Designing a minibinder for a ubiquinol-cytochrome c chaperone domain protein

A phenylalanine on one of the target's helices marks the meeting of two kinds of surface, with aromatic and small nonpolar side chains on one hand and polar and charged ones on the other. The target is a ubiquinol-cytochrome c chaperone domain-containing protein from Rhodospirillales, and the binder is a 75-residue helical minibinder. Nothing here rests on measurement: every structure and outcome is a prediction.

Target sequence: MPFSRFFKRRRFDDAANALYVALVEQSRQPAFYRDLGVADTLEGRYDMIILHAYMLFRRLGKGDDGGLRELSQETFDFMFNDMDQNLREMGVTDTGIGKRVQRMAEAFYGRTAAYDKALGQGGRALQQALGRNLYQGVMVPAETEDRMAAYVLAQMAHLDTIADATLLTGQITFIPLAE

Starting binder: MSEEEREEMERIMQAILRLFLEEFRKRGLEFGVDVDDEIFDEIVEKVHRSVPKSNPVALILFRMLVYHFRKLRSQ

Predicted starting complex, target first:
């Protein structure tokens, strides 16, 4: 049982799976790629997952409940295990689990730290962080960056309205990208 | 990632690792020694509670470290 060698049956297995599925489904909405200029590449899709993961884990970290701490870790483990498997399927040579985890940690940290810093600065800092970390230096219209930043702020505000008890069920919805 | 961002990441990771080491030490355990899952989970909970909720990036790094440790333990 390969999967069970990483995780024993966990209290929040169903909820964590539901949160991760919701995160991936929102990250894959075509409008981000078609209308907001996100590159429809493996990297662009991962960057969208990282952006949405940052927003979700920021919300989960605000709760005081021990169940939320467990759920947060189980959801994170689902996500990182999936990302690790995708790297293996792409033919990334495994020189050791620590090396792969370190590479994922550096990429994930760099993007999430940039978003968190930008939110603290205000102004156009979020647009600039999105330009570097989501758009990867590819020029998009300033209006596109503004729309993506507005979406991020609206999504974070929405996530803040979700009760801890609802999060613990895993049955949440992300708000859609406004047309 | 900038050199400054890498240095900060390393600083936060080391701070979290020191919290793990202290929890092992308090229990008379050596870090890296095979312990029961229940003891490991208790240590994780204690360290988690020591990471400030106001620092979501530190919490993300904490979760990455826990993922890594659990994966190593499953081998």
């Amino acid at each position: 049982m390969p999967f069970s060698r990483f995780f024993k049956r966990r209290r929040f297995d169903d909820a964590a799976n539901a949160l991760y599925v919701a995160l991936v489904e929102q990250s894959r909405q075509p409008a981000f790629y078609r209308d907001l200029g996100v590159a429809d590449t493996l990297e662009g899709r991962y960057d969208m997952i990282i952006l949405h993961a940052y927003m979700l884990f920021r919300r989960l970290g605000k709760g005081d409940d021990g169940g939320l701490r467990e759920l947060s870790q189980e959801t994170f483990d689902f996500m990182f295990n999936d990302m690790d498997q995708n790297l293996r399927e792409m033919g990334v040579t495994d020189t050791g689990i620590g090396k792969r985890v370190q590479r994922m940690a550096e990429a994930f940290y760099g993007r999430t730290a940039a978003y968190d810093k930008a939110l603290g600065q205000g102004g156009r800092a979020l647009q600039q962080a999105l330009g570097r970390n989501l758009y990867q230096g590819v020029m998009v219209p300033a209006e596109t960056e503004d729309r993506m930043a507005a979406y991020v702020l609206a999504q974070m505000a929405h996530l803040d309205t979700i009760a801890d008890a609802t999060l613990l069920t895993g049955q949440i919805t992300f708000i859609p990208l406004a047309e | 990632m900038s050199e400054e961002e890498r240095e900060e990441m390393e600083r936060i990771m080391q701070a979290i690792l020191r919290l793990f080491l202290e929890e092992f030490r308090k229990r008379g355990l050596e870090f890296g020694v095979d312990v029961d899952d229940e003891i490991f989970d208790e240590i994780v909970e204690k360290v988690h509670r020591s990471v400030p909720k106001s620092n979501p990036v530190a919490l993300i790094l904490f979760r990455m470290l826990v993922y890594h440790f659990r994966k190593l333990r499953s081998q």

The binder's third helix supplies most of the interface. Its Arg63 and Met64 both meet that phenylalanine, target Phe76. The first helix lies beside target Glu106 and Tyr109, and the second faces target Arg69. Each step mutates the running best, initially this starting binder, and is compared with it.

In step 1, when K53P and R63F are modeled together, the complex is greatly destabilized. Binder Lys53 had formed a salt bridge from a loop to target Asp64, while binder Arg63 lay against target Phe57, Ser72, Gln73 and Phe76. Both mutations remove a positive charge, but the variant cannot be placed reliably, and their effects cannot be separated.

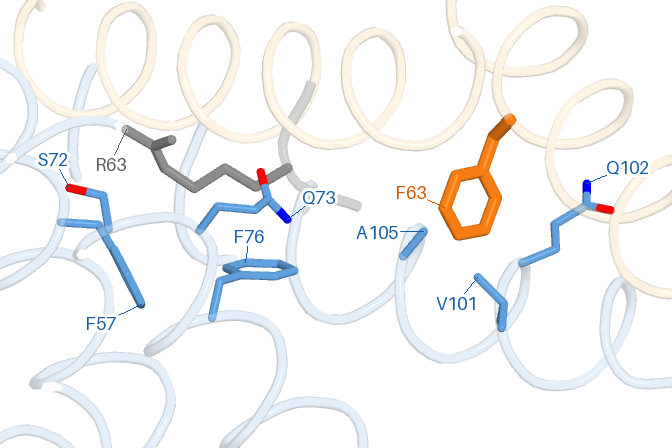
R63F, overlaid on the earlier pose, with the old side chain gray, the new one orange and target residues including Phe57, Gln73 and Phe76 blue. Throughout, dashed lines are the polar contacts of just the one model drawn; some don't hold up in repeat predictions, and the text doesn't count them.

Step 2, variant M64H, gives a large loss in predicted affinity. The methionine sits among target Phe76, Phe80, Ala105 and Phe108, and histidine no longer reaches Phe108. A shorter, more polar ring is probably a poor match for this greasy pocket.

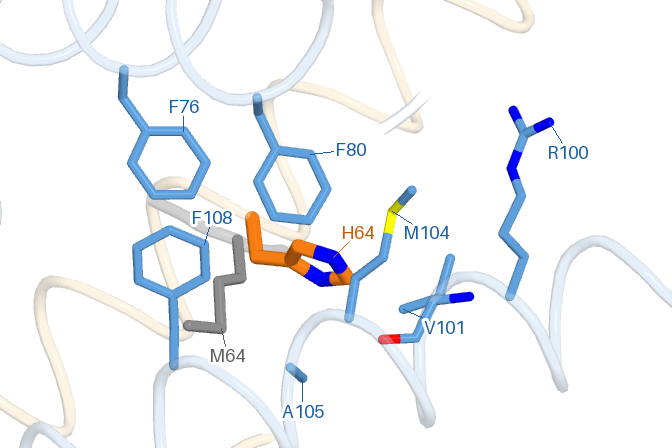
M64H among target Phe76, Phe80, Ala105 and Phe108.

Step 3 looks at V66E, and the prediction is sharply reduced binding. The valine, on the third helix, rests against target Gln73. Glutamate may bring a charge where a small nonpolar group fits better, though there is no dependable pose to confirm this.

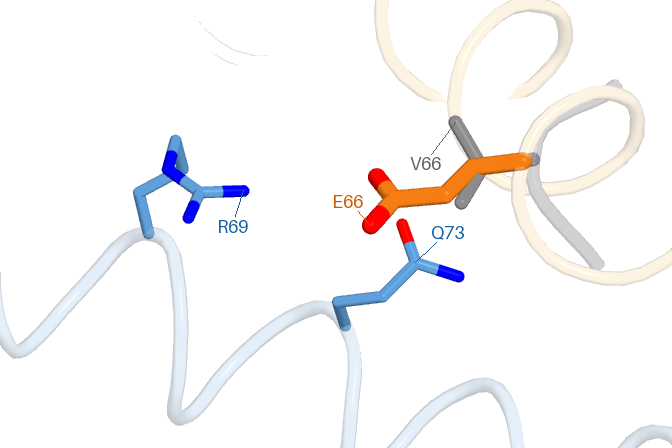
V66E near target Arg69 and Gln73.

With M9Q and H68L in step 4, the modeled binder appears to bind far less tightly. Binder Met9, on the first helix, had touched target Glu106 and Tyr109, and binder His68, on the third, had touched target Val101. One position becomes more polar and the other less so. The variant's placement is uncertain, and either could be responsible.

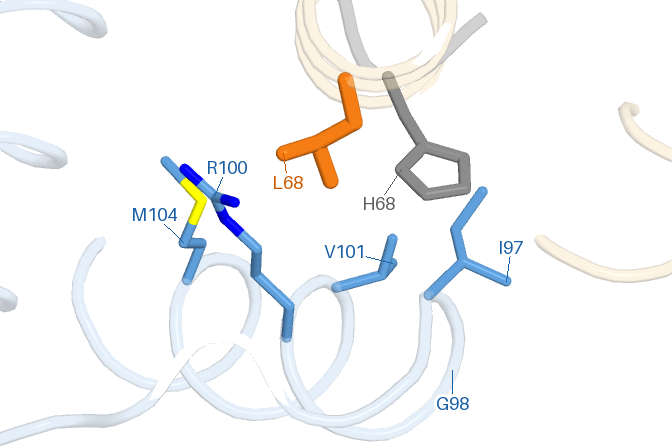
H68L near target Ile97, Gly98 and Val101.

When E38N and H48Q are modeled in step 5, the stability of the complex is essentially unaffected. Both lie on the binder's second helix. Position 38 has no lasting target contact before or after, and glutamine at 48 leans on target Arg69 as histidine did, which may explain the indifference. Neither is kept.

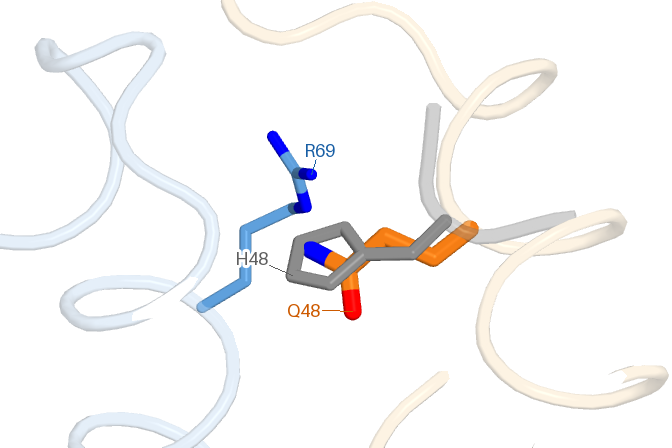
H48Q beside target Arg69.

Step 6, variant R49Q, shows little change in computed affinity. Binder Arg49 lies against target Arg69 despite their like charges, whereas glutamine only grazes it. Relief from repulsion may be offset by lost contact. The starting binder remains the running best.

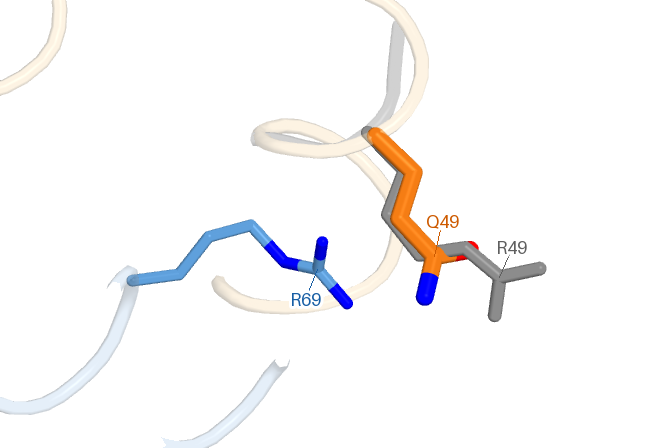
R49Q beside target Arg69.

For M64A with S74A in step 7, the prediction is much weaker binding. No trustworthy pose emerges. Alanine is too short to fill the aromatic pocket as binder Met64 does, which is a plausible cause, but binder Ser74 had its own contact with target Phe6 and may contribute.

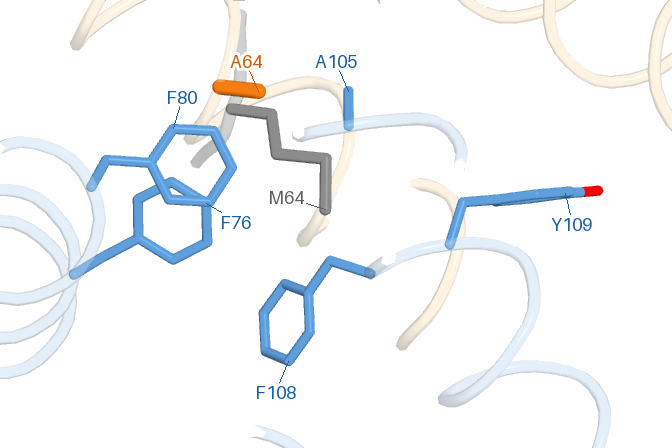
M64A with target Phe76, Phe80 and Phe108.

With K53A and R63F in step 8, the binder is predicted to hold the target far less tightly, and it finds no convincing placement. Alanine spares the loop the backbone constraint of proline, so proline is not needed for a loss like that of step 1. Both variants remove the charge that pairs with target Asp64 and put a rigid ring in place of a flexible arginine.

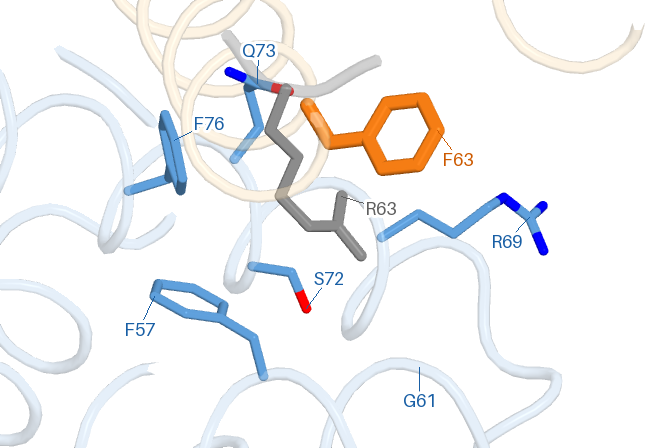
R63F, overlaid on the earlier pose, near target Phe57, Ser72, Gln73 and Phe76.

When F62S is modeled in step 9, the complex is stabilized. This third-helix position only brushes target Gln73 with either side chain, so the benefit is probably indirect. Binder His48 shifts from target Arg69 to hydrogen-bond with Gln73, and binder Lys53 gains contact with target Lys62, although contacts with target Phe57 and Ile97 lapse. Removing a bulky ring may let its neighbors settle differently. F62S enters the running best.

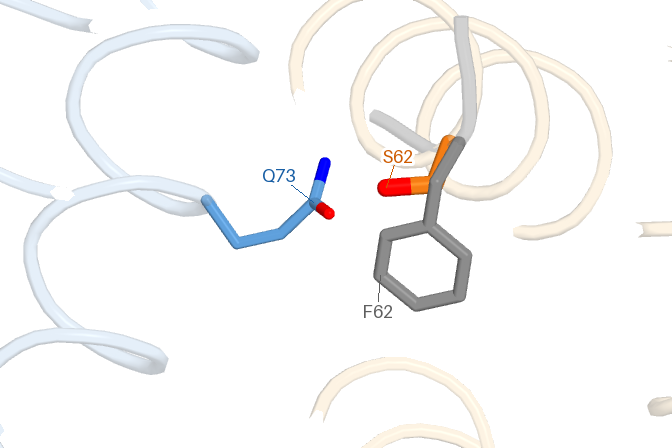
F62S beside target Gln73.

Step 10, combining R49A and Y67M, brings a large loss in predicted affinity. Binder Ala49 still touches target Arg69. Binder Tyr67 had spanned target Phe76, Asp77, Phe80 and Asn81; methionine gives up Asn81, and binder Met64 trades target Phe80 for Met104. Since position 49 tolerated glutamine, suspicion falls on the loss of tyrosine, whose ring and hydroxyl suit a mixed surface, but the pair does not prove it.

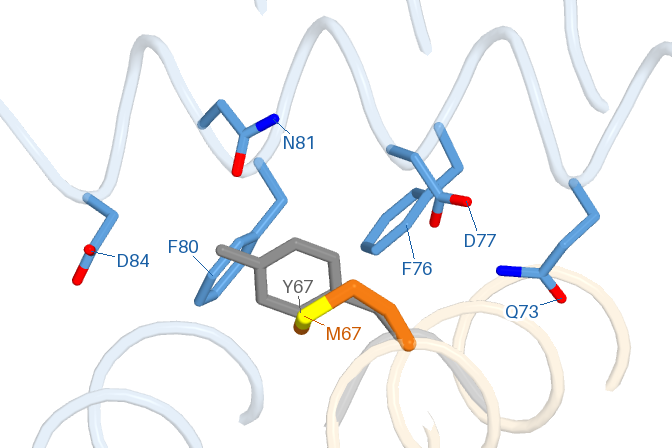
Y67M with target Phe76, Asp77, Phe80 and Asn81.

Step 11 looks at M64H in the binder that now carries Ser62, and the predicted effect is reduced binding. Histidine keeps target Phe76 and gains a hydrogen bond to target Tyr109, but leaves Phe80 and Ala105. The new polar bond apparently does not repay the lost nonpolar packing, and methionine stays.

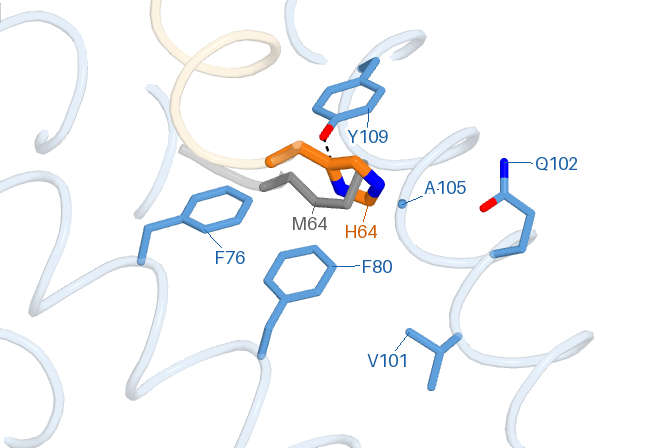
M64H with target Phe76, Phe80, Ala105 and Tyr109.

With E5S and R70K in step 12, the binder appears in the model to bind more tightly. Binder position 5 only skims target Tyr109 before and after. Near the end of the third helix, Lys70 retains the arginine's salt bridge to target Asp77 and adds one to Glu74, while still lying near the like charge of target Arg10. The added pairing may help, although neither mutation is tested alone. Both are carried forward.

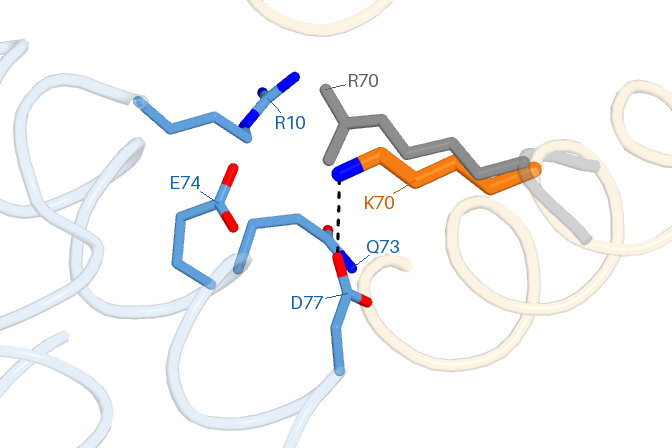
R70K near target Arg10, Glu74 and Asp77.

When K53P is modeled alone in step 13, the complex is destabilized. The lysine had touched target Lys62, hydrogen-bonded to its backbone and formed a salt bridge with target Asp64. Proline makes only glancing contact with target Gly61 and Lys62. Having neither a charge nor a hydrogen-bond donor, it probably cannot fasten the binder's loop here, and it is dropped.

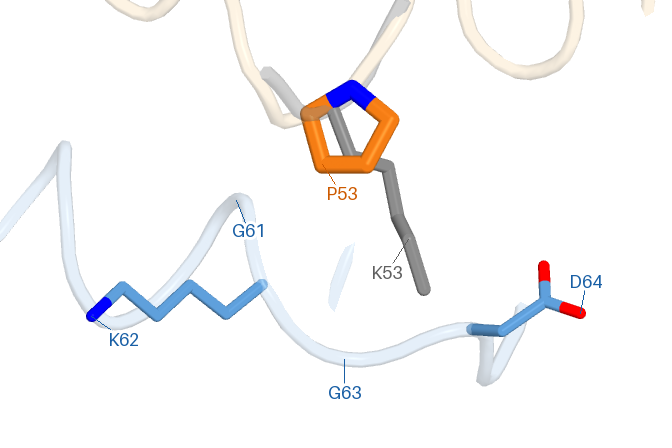
K53P beside target Gly61, Lys62, Gly63 and Asp64.

Step 14, the variant with E10H and P56W, shows a steep loss in computed affinity. Binder position 10 goes from no steady contact to a faint touch on target Gln102 and Glu106. At the start of the third helix, tryptophan keeps proline's contact with target Asp116 but exchanges Arg58 for Tyr54. Binder Lys53 moves its hydrogen bond from the backbone of target Lys62 to that of Gly63, and binder Leu59 leaves target Gly61. The large ring may be displacing this end of the helix, though E10H cannot be cleared.

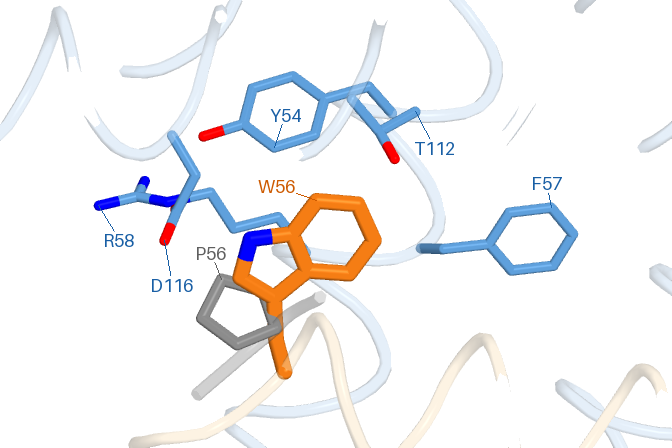
P56W among target Tyr54, Arg58 and Asp116.

For M9L with H68F in step 15, the prediction is enhanced binding. Binder Leu9 keeps target Glu106 and Tyr109 and adds Ala105, while binder Phe68 extends from target Val101 to Ile97 and Gly98. Binder Lys71 also regains target Ile97. Both mutations plausibly improve nonpolar packing, and both join the running best without separate credit. Step 4 changed these same positions, so the choice of side chain evidently matters.

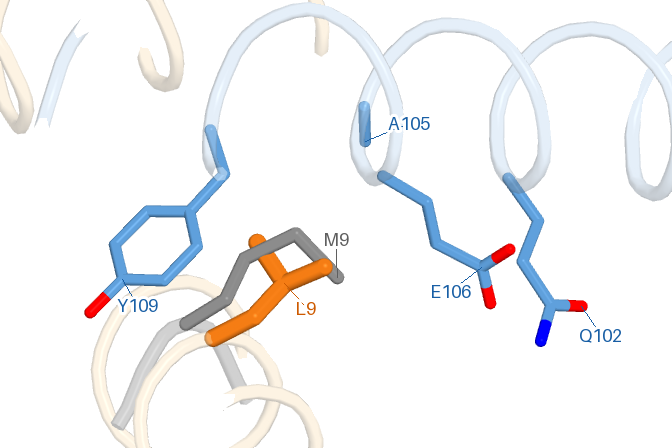
M9L against target Ala105, Glu106 and Tyr109.

With S62N and K71Y in step 16, the binder is expected to bind far less tightly. Binder Ser62 had scarcely reached target Gln73, while binder Lys71 lay against target Phe6 and Ile97. Either bulkier replacement might crowd its surroundings, but without a reliable pose the contacts do not explain the loss. Neither is kept.

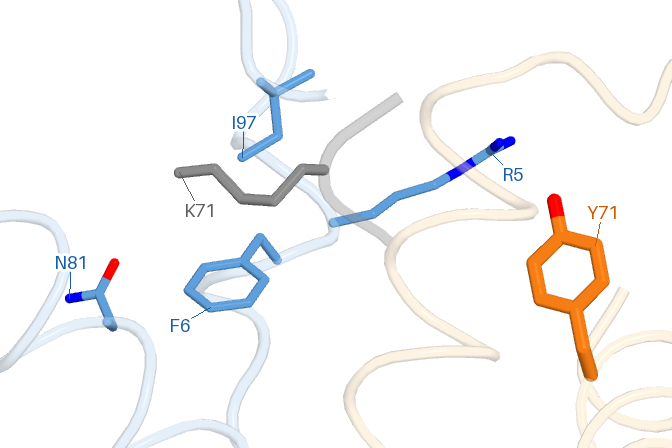
K71Y, overlaid on the earlier pose, near target Phe6 and Ile97.

The overall best is the design from step 15, carrying E5S, M9L, F62S, H68F and R70K. Its interface is modeled with confidence, and it is predicted to bind far better than the starting binder.

Final binder: MSEESREELERIMQAILRLFLEEFRKRGLEFGVDVDDEIFDEIVEKVHRSVPKSNPVALILSRMLVYFFKKLRSQ

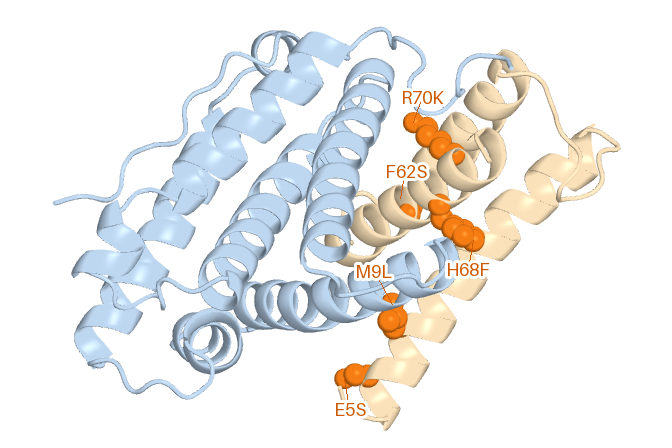
The final complex, with the target pale blue, the binder pale orange and side chains that differ from the start as orange spheres.

For this target, the predictions favor a helix that lays nonpolar side chains into the patch around target Phe76 and polar ones along its rim. The clearest preferences, each isolated by a single mutation, are for flexible, nonpolar methionine at binder position 64, lysine at 53 to reach target Lys62 and Asp64, compact valine over glutamate at 66, and small serine over phenylalanine at 62.

Paired mutations suggest, less firmly, keeping binder Arg63, Tyr67, Pro56 and Lys71, combining Leu9 with aromatic Phe68, and combining Ser5 with a Lys70 that faces target Asp77. Binder positions 38, 48 and 49 tolerate the amide side chains tried in the starting design. The predictions argue against histidine in the aromatic pocket, an acid at binder position 66 and proline at 53, and more tentatively against a very short side chain at 64 or a bulky ring at 56 or 63.